The target was UDP-GlcNAc:betaGal beta-1,3-N-acetylglucosaminyltransferase-like protein 1.

Target sequence: MTTFLFCFRETIWKLRVDFLQERVLSRWENFTIWNAGKQGRKLYRSLSPTNQRKVKAFCDVDENKIQKSFYTYEESEQRPKPKVPILHYKEAKGPFIICVKLDMTGGVLEENIKSLQLKEGTDYYHFN

Starting minibinder sequence: QSEAEKLAKSILNAAFKDDSNYSEETKKEVKKAVEYFLNHKKFLSFLKDFVKHAKKLKSEHVRQLALRYLSEYVDELLDDDD

All structures and changes in binding described here were predicted computationally, and none was measured in the laboratory.

Round 1 introduced D75P and D79M into helix 4 of the starting binder, the initial reference. Following these substitutions, the complex showed greatly impaired predicted binding. Asp75 had formed salt bridges with target Arg9 and Lys101, whereas Asp79 had no stable contact. The variant could not be placed reliably, plausibly because proline both removed the charge and disrupted the helix.

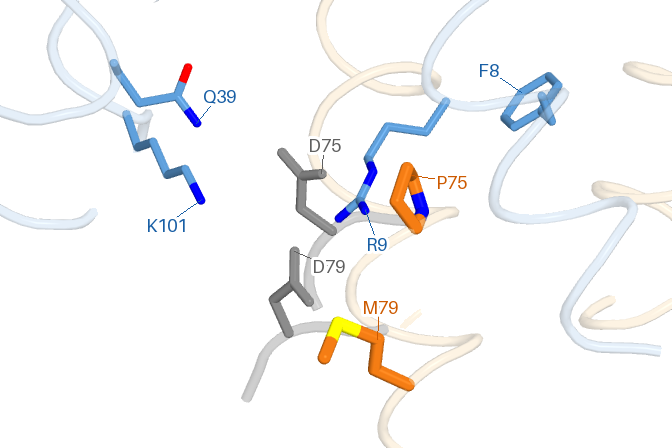
D75P and D79M near target Arg9 and Lys101, with old side chains in gray, new ones in orange and target residues in blue. In every panel, a dashed line is a polar contact in that particular model; some don't hold up in repeat predictions, and the text doesn't count them.

Round 2 tested E29T and L67W. What they did to predicted binding was weaken it, and neither was kept. In binder helix 2, Thr29 still touched target Phe8 but lacked the glutamate's hydrogen bonds to Thr11 and the Phe8 backbone. In helix 4, Trp67 retained the leucine's contacts with target Leu15 and Arg16 but lost Ile12, suggesting a poorer fit for the large ring.

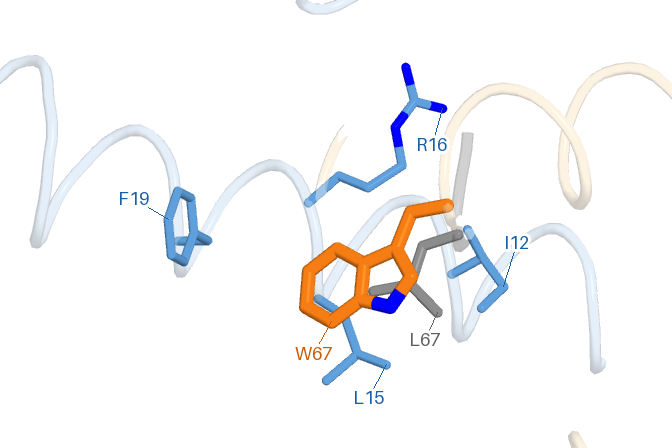
L67W with target Ile12, Leu15, Arg16 and Phe19.

Round 3 combined S71A and V74T in helix 4. The effect was to raise predicted affinity, and the variant became the reference. Ala71 gave up the serine's hydrogen bond to target Arg16 but stayed against that residue and also reached Ile12. Thr74 kept the valine's contacts with target Phe8 and Arg9, losing Leu5. Alanine's nonpolar contact and helix preference may have outweighed these losses, although neither substitution was tested alone.

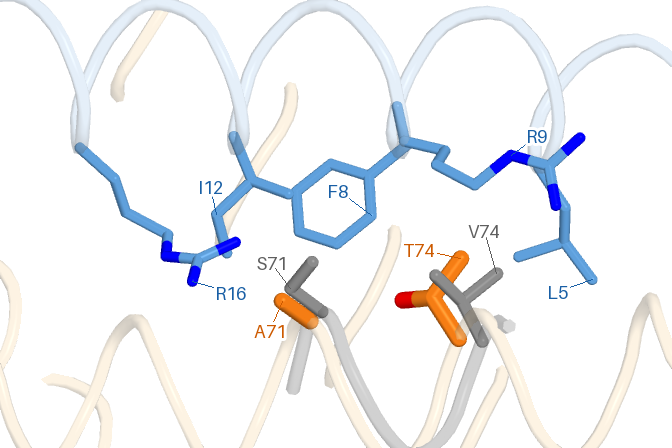
S71A and V74T with target Leu5, Phe8, Arg9, Ile12 and Arg16.

Round 4 introduced E29N, K32R, F37L and Y69W. Following these changes, modelled binding was impaired, and the reference stood. Asn29 lost the glutamate's hydrogen bonds and lay against target Phe4 and Cys7 instead. Leu37 kept target Phe8 but lost Leu5, Arg32 preserved the contact with target Phe4, and Trp69 only grazed target Leu102. Binder Ala71 also lost its packing, so the cost may have been spread over both helices.

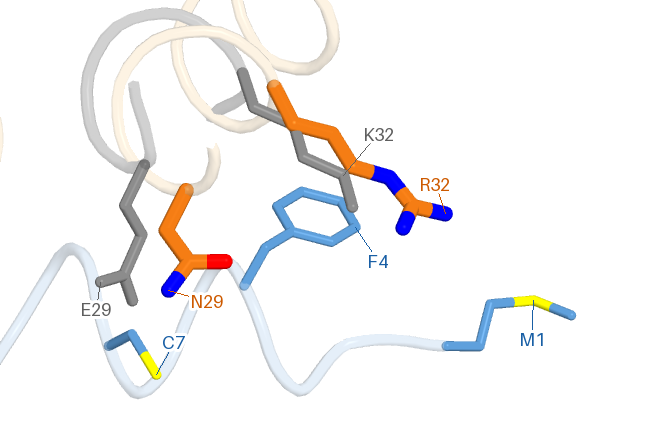
E29N and K32R with target Met1, Phe4 and Cys7.

Round 5 tested K32L, Q64V, Y69F and L70W. Together they weakened predicted binding severely and were discarded. Lys32 had rested against target Phe4 and Gln64 against target Phe19, while Tyr69 had no consistent partner. Leu70 had lightly touched target Phe8 and Ile12, where tryptophan may have been too large, but no dependable arrangement emerged to identify the cause.

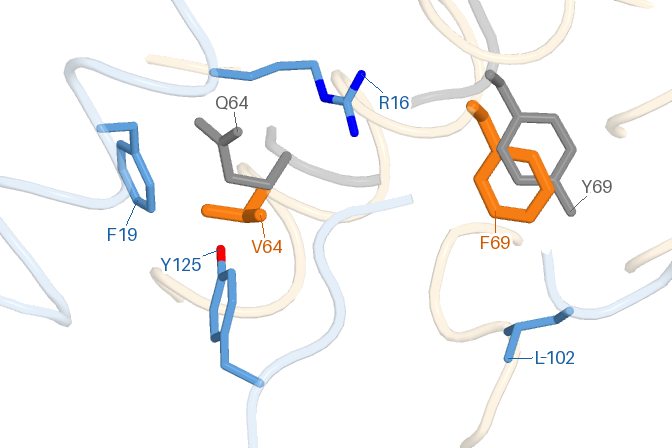
Q64V and Y69F with target Arg16, Phe19, Leu102 and Tyr125.

Round 6 paired Y69W with T74L. The result was a much lower expected affinity, leaving the reference unchanged. Thr74 had sat against target Phe8 and Arg9, and the variant had no well-defined binding mode. Because Trp69 had been compatible with a defined complex in round 4, crowding by the larger Leu74 was the likelier explanation.

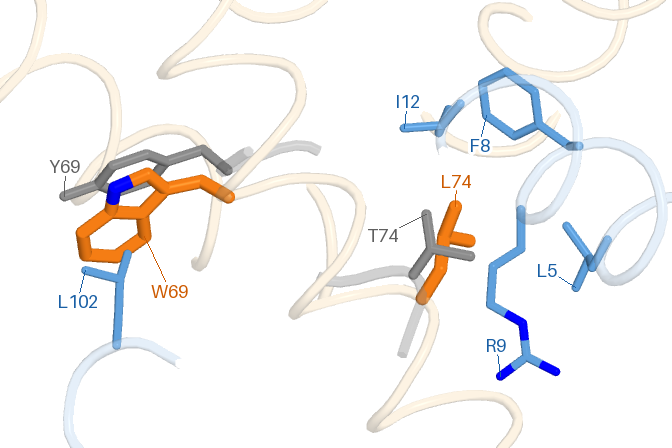
T74L and Y69W with target Phe8, Arg9, Ile12 and Leu102.

Round 7 introduced Q64W and D82Q. Following these substitutions, the complex showed improved predicted binding, and both were carried forward. Gln64, in helix 4, had contacted only target Phe19. Trp64 packed against target Arg16, Phe19, Tyr125 and Phe127, with hydrogen bonds to Tyr125 and the His126 backbone. The binder's terminal residue 82 had no stable contact in either design, so the gain probably came from the broad indole ring covering this largely aromatic patch.

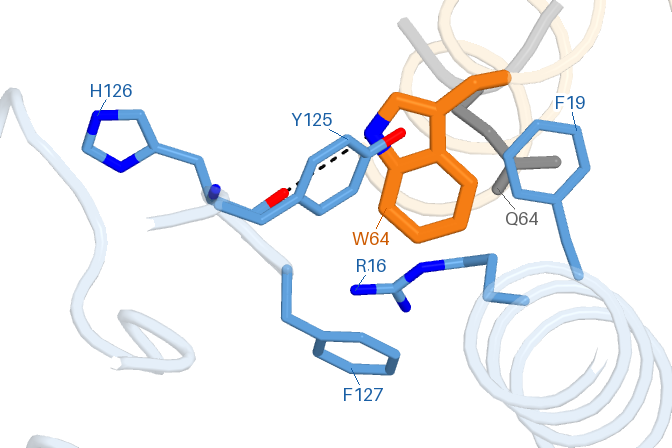
Q64W with target Arg16, Phe19, Tyr125, His126 and Phe127.

Round 8 tested E29Y and T74F. What this pair did to modelled binding was weaken it sharply, and it was dropped. Glu29 had hydrogen-bonded to target Thr11 and touched Phe4 and Phe8, while Thr74 had adjoined target Phe8 and Arg9. The variant's position was uncertain, consistent with too little room for an aromatic ring at one or both sites.

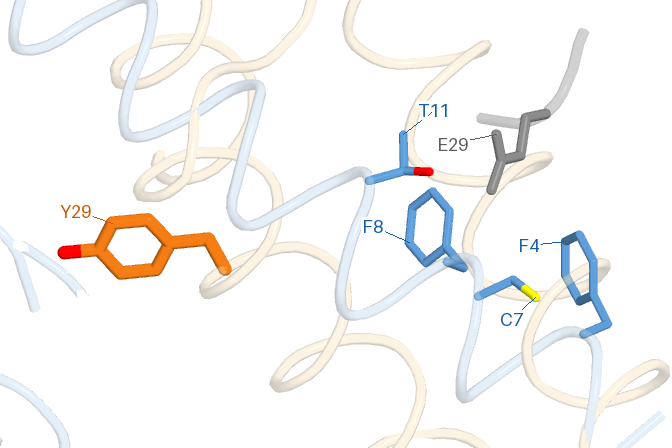
E29Y with target Phe4, Cys7, Phe8 and Thr11.

Round 9 combined K32Q and L67V. These lowered predicted affinity greatly and were not retained. Gln32 still contacted target Phe4, but Val67 lost target Leu15 while keeping Ile12 and Arg16. Binder Leu70 also lost target Ile12, and binder Phe37 exchanged target Phe8 for Leu5. Valine's shorter reach and lower helix propensity may have loosened the interface, though removal of the Lys32 charge could also have mattered.

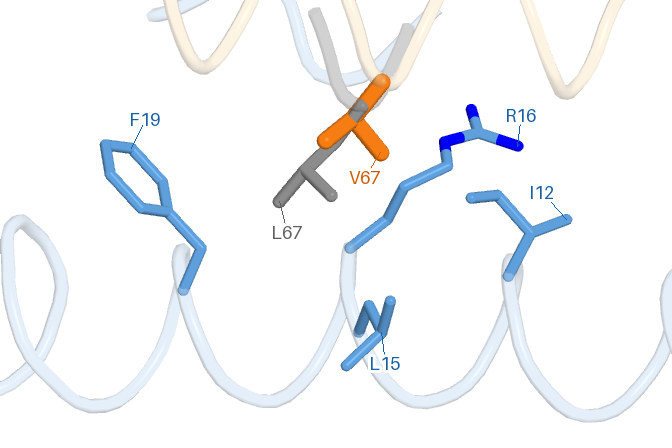
L67V with target Ile12, Leu15, Arg16 and Phe19.

Round 10 introduced F37L, L67M, L70S and D75P. Afterwards, computed binding was severely impaired, and the reference stood. Phe37, Leu67 and Leu70 had between them covered target Phe8, Ile12 and Leu15, and Asp75 had paired with target Lys101. As with the earlier Pro75 variant, no reliable complex formed in the model. Helix disruption was again plausible, perhaps compounded by a polar serine facing a nonpolar surface.

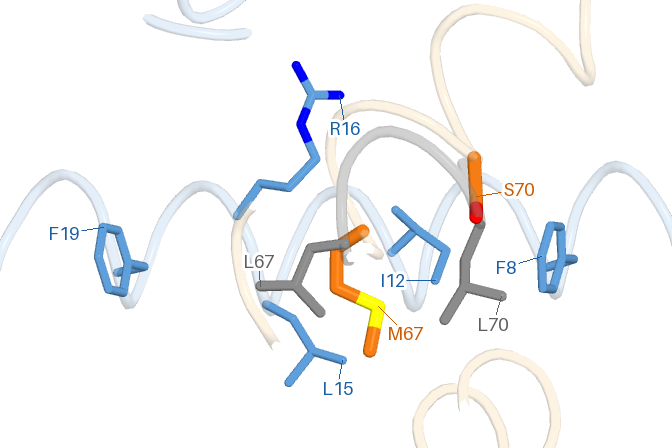
L67M and L70S with target Phe8, Ile12, Leu15 and Arg16.

Round 11 tested E29N, Y36V, E60Y and L67Y. Their effect on predicted binding was to weaken it greatly, and all were discarded. The replaced residues had supplied, respectively, a hydrogen bond to target Thr11, packing against Met1 and Leu5, a salt bridge to Arg23, and packing around Ile12. The variant could not be positioned with confidence, leaving the individual effects unresolved.

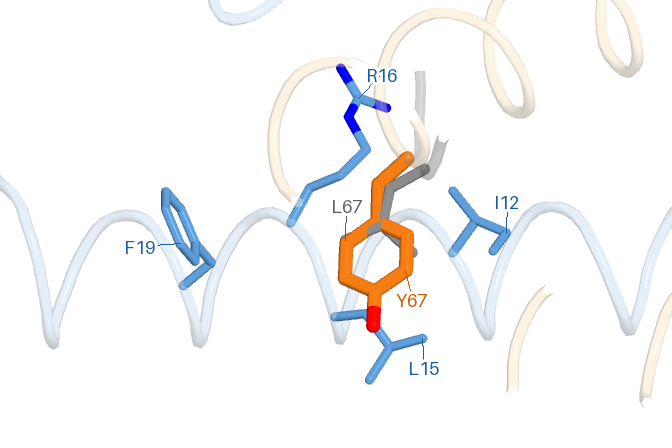
L67Y with target Ile12, Leu15, Arg16 and Phe19.

Round 12 paired L67F with R68Y. This lowered expected affinity, so the reference was retained. Phe67 touched the same target residues as leucine had. Tyr68, however, lost the arginine's hydrogen bond to the backbone of target Asn128 and merely brushed Arg16 and Asn128. Binder Trp64 also lost its bond to the target His126 backbone, suggesting poorer anchoring at the target's C-terminus.

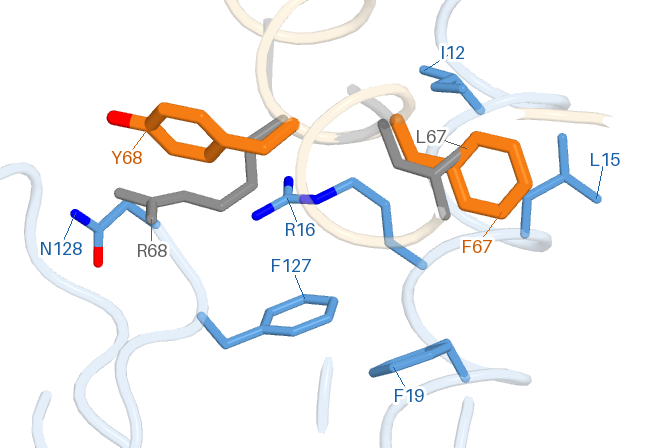
L67F and R68Y with target Ile12, Leu15, Arg16 and Asn128.

Round 13 introduced L67Y and D81R. Following these substitutions, the complex showed much poorer predicted binding, and neither was kept. Tyr67 lost target Ile12 and gained Phe19, Arg81 lost the aspartate's hydrogen bond to target Thr2, and the binder shifted on the target. Every variant replacing Leu67 had fared worse, suggesting that leucine fitted best, although each carried other changes.

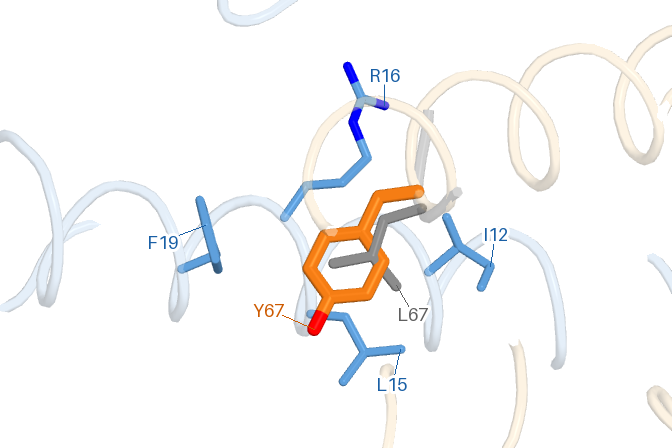
L67Y beside target Ile12, Leu15, Arg16 and Phe19.

Round 14 tested E29W, A33G, R68Q and A71L. What they did to modelled binding was weaken it drastically, and the reference stood. Ala33 had nestled against target Phe4 and Phe8, and Ala71 against target Ile12 and Arg16, while Glu29 and Arg68 had supplied hydrogen bonds. No trustworthy placement was obtained. Glycine may have destabilized helix 2, and tryptophan or leucine may have crowded the interface.

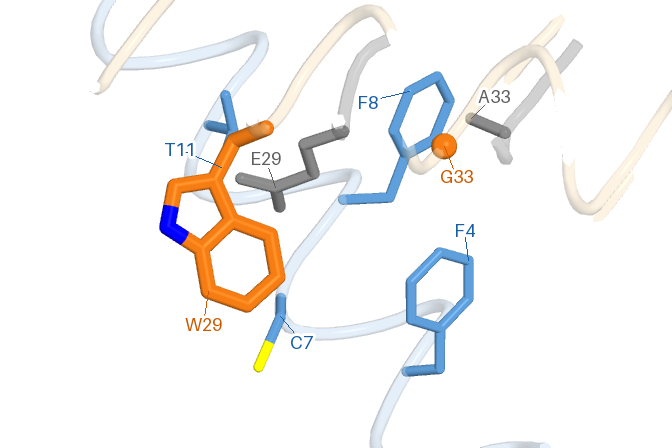
E29W and A33G with target Phe4, Cys7, Phe8 and Thr11.

Round 15 combined N21A, Y36I, H61M and R63T. The set raised predicted affinity and gave a new reference. In helix 4, Thr63 kept the contact with target Phe19 while removing a positive charge near target Arg23, and Met61 reached target Tyr125, where histidine had made no stable contact. In helix 2, Ile36 exchanged target Met1 and Leu5 for Phe4, while loop residue Ala21 remained unengaged. Binder Trp64 additionally packed against target Leu20 and His126. Relief of repulsion and broader nonpolar packing may both have contributed.

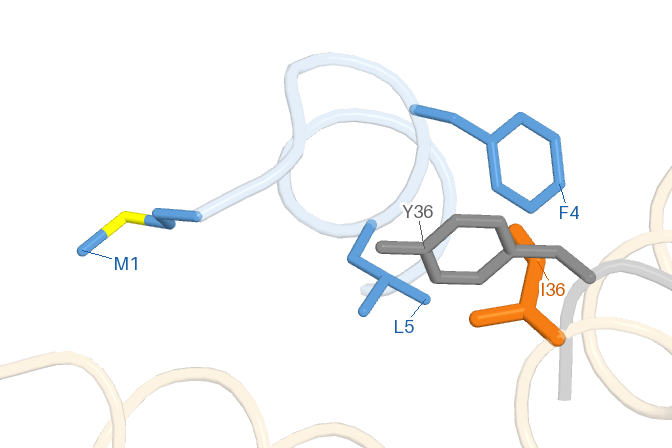
Y36I with target Met1, Phe4 and Leu5.

Round 16 introduced I11L, T26A, E72N and D81L. Following these changes, predicted binding improved, and all were kept. Near the end of helix 4, Leu81 still lay against target Met1 but lacked the aspartate's hydrogen bond to its backbone. Asn72 gave up a salt bridge with target Lys101, Ala26 largely withdrew from target Leu15, and Leu11 in helix 1 made no stable contact. Binder Glu29 and Ile36 gained packing against target Phe8 and Met1, respectively. These mixed changes did not clearly explain the improvement.

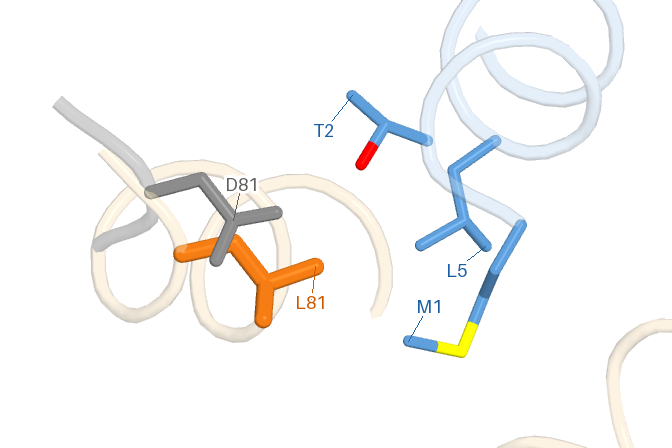
D81L with target Met1, Thr2 and Leu5.

The round 16 design was the best overall, with far better predicted binding than the start. It carried I11L, N21A, T26A, Y36I, H61M, R63T, Q64W, S71A, E72N, V74T, D81L and D82Q.

Final sequence: QSEAEKLAKSLLNAAFKDDSAYSEEAKKEVKKAVEIFLNHKKFLSFLKDFVKHAKKLKSEMVTWLALRYLANYTDELLDDLQ

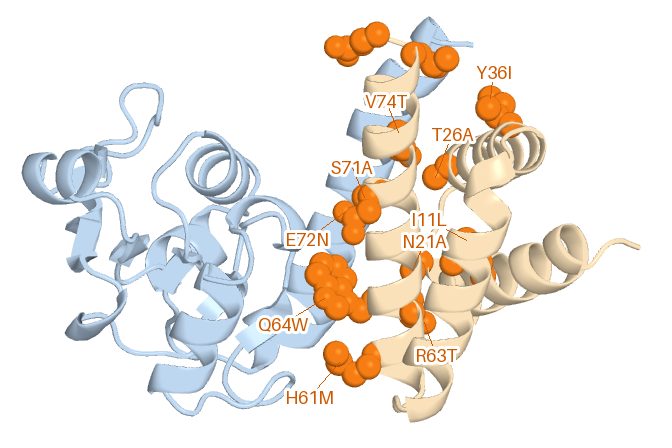
The final complex, with the target in pale blue, the binder in pale orange and side chains differing from the start as orange spheres.

Overall, the predictions favored a binder whose helices 2 and 4 covered the nonpolar face of the target's N-terminal helical region and reached its C-terminus. Bulk was best supported at binder position 64, where tryptophan spanned target Arg16, Phe19, Leu20 and Phe127, accompanied by nonpolar Met61 and uncharged Thr63. Along target Phe4, Phe8 and Ile12, the favored binder residues were small: Ala33, Ala71 and Thr74. Aliphatic side chains supplied much of the remaining packing, with isoleucine at 36 and leucine at 67, 70, 77, 78 and 81. Around them, binder Glu29 hydrogen-bonded to target Thr11 and binder Arg68 to the target's C-terminal backbone, while the acidic Asp18, Glu60 and Asp75 paired with target Arg23, Arg27 and Lys101, respectively.

The predictions disfavored proline or glycine within the contact helices, larger side chains at binder positions 71 and 74, replacement of Glu29, Leu67 or Arg68, and possibly positive charge near target Arg23. Because substitutions were always made in combination, each of these preferences remained an inference.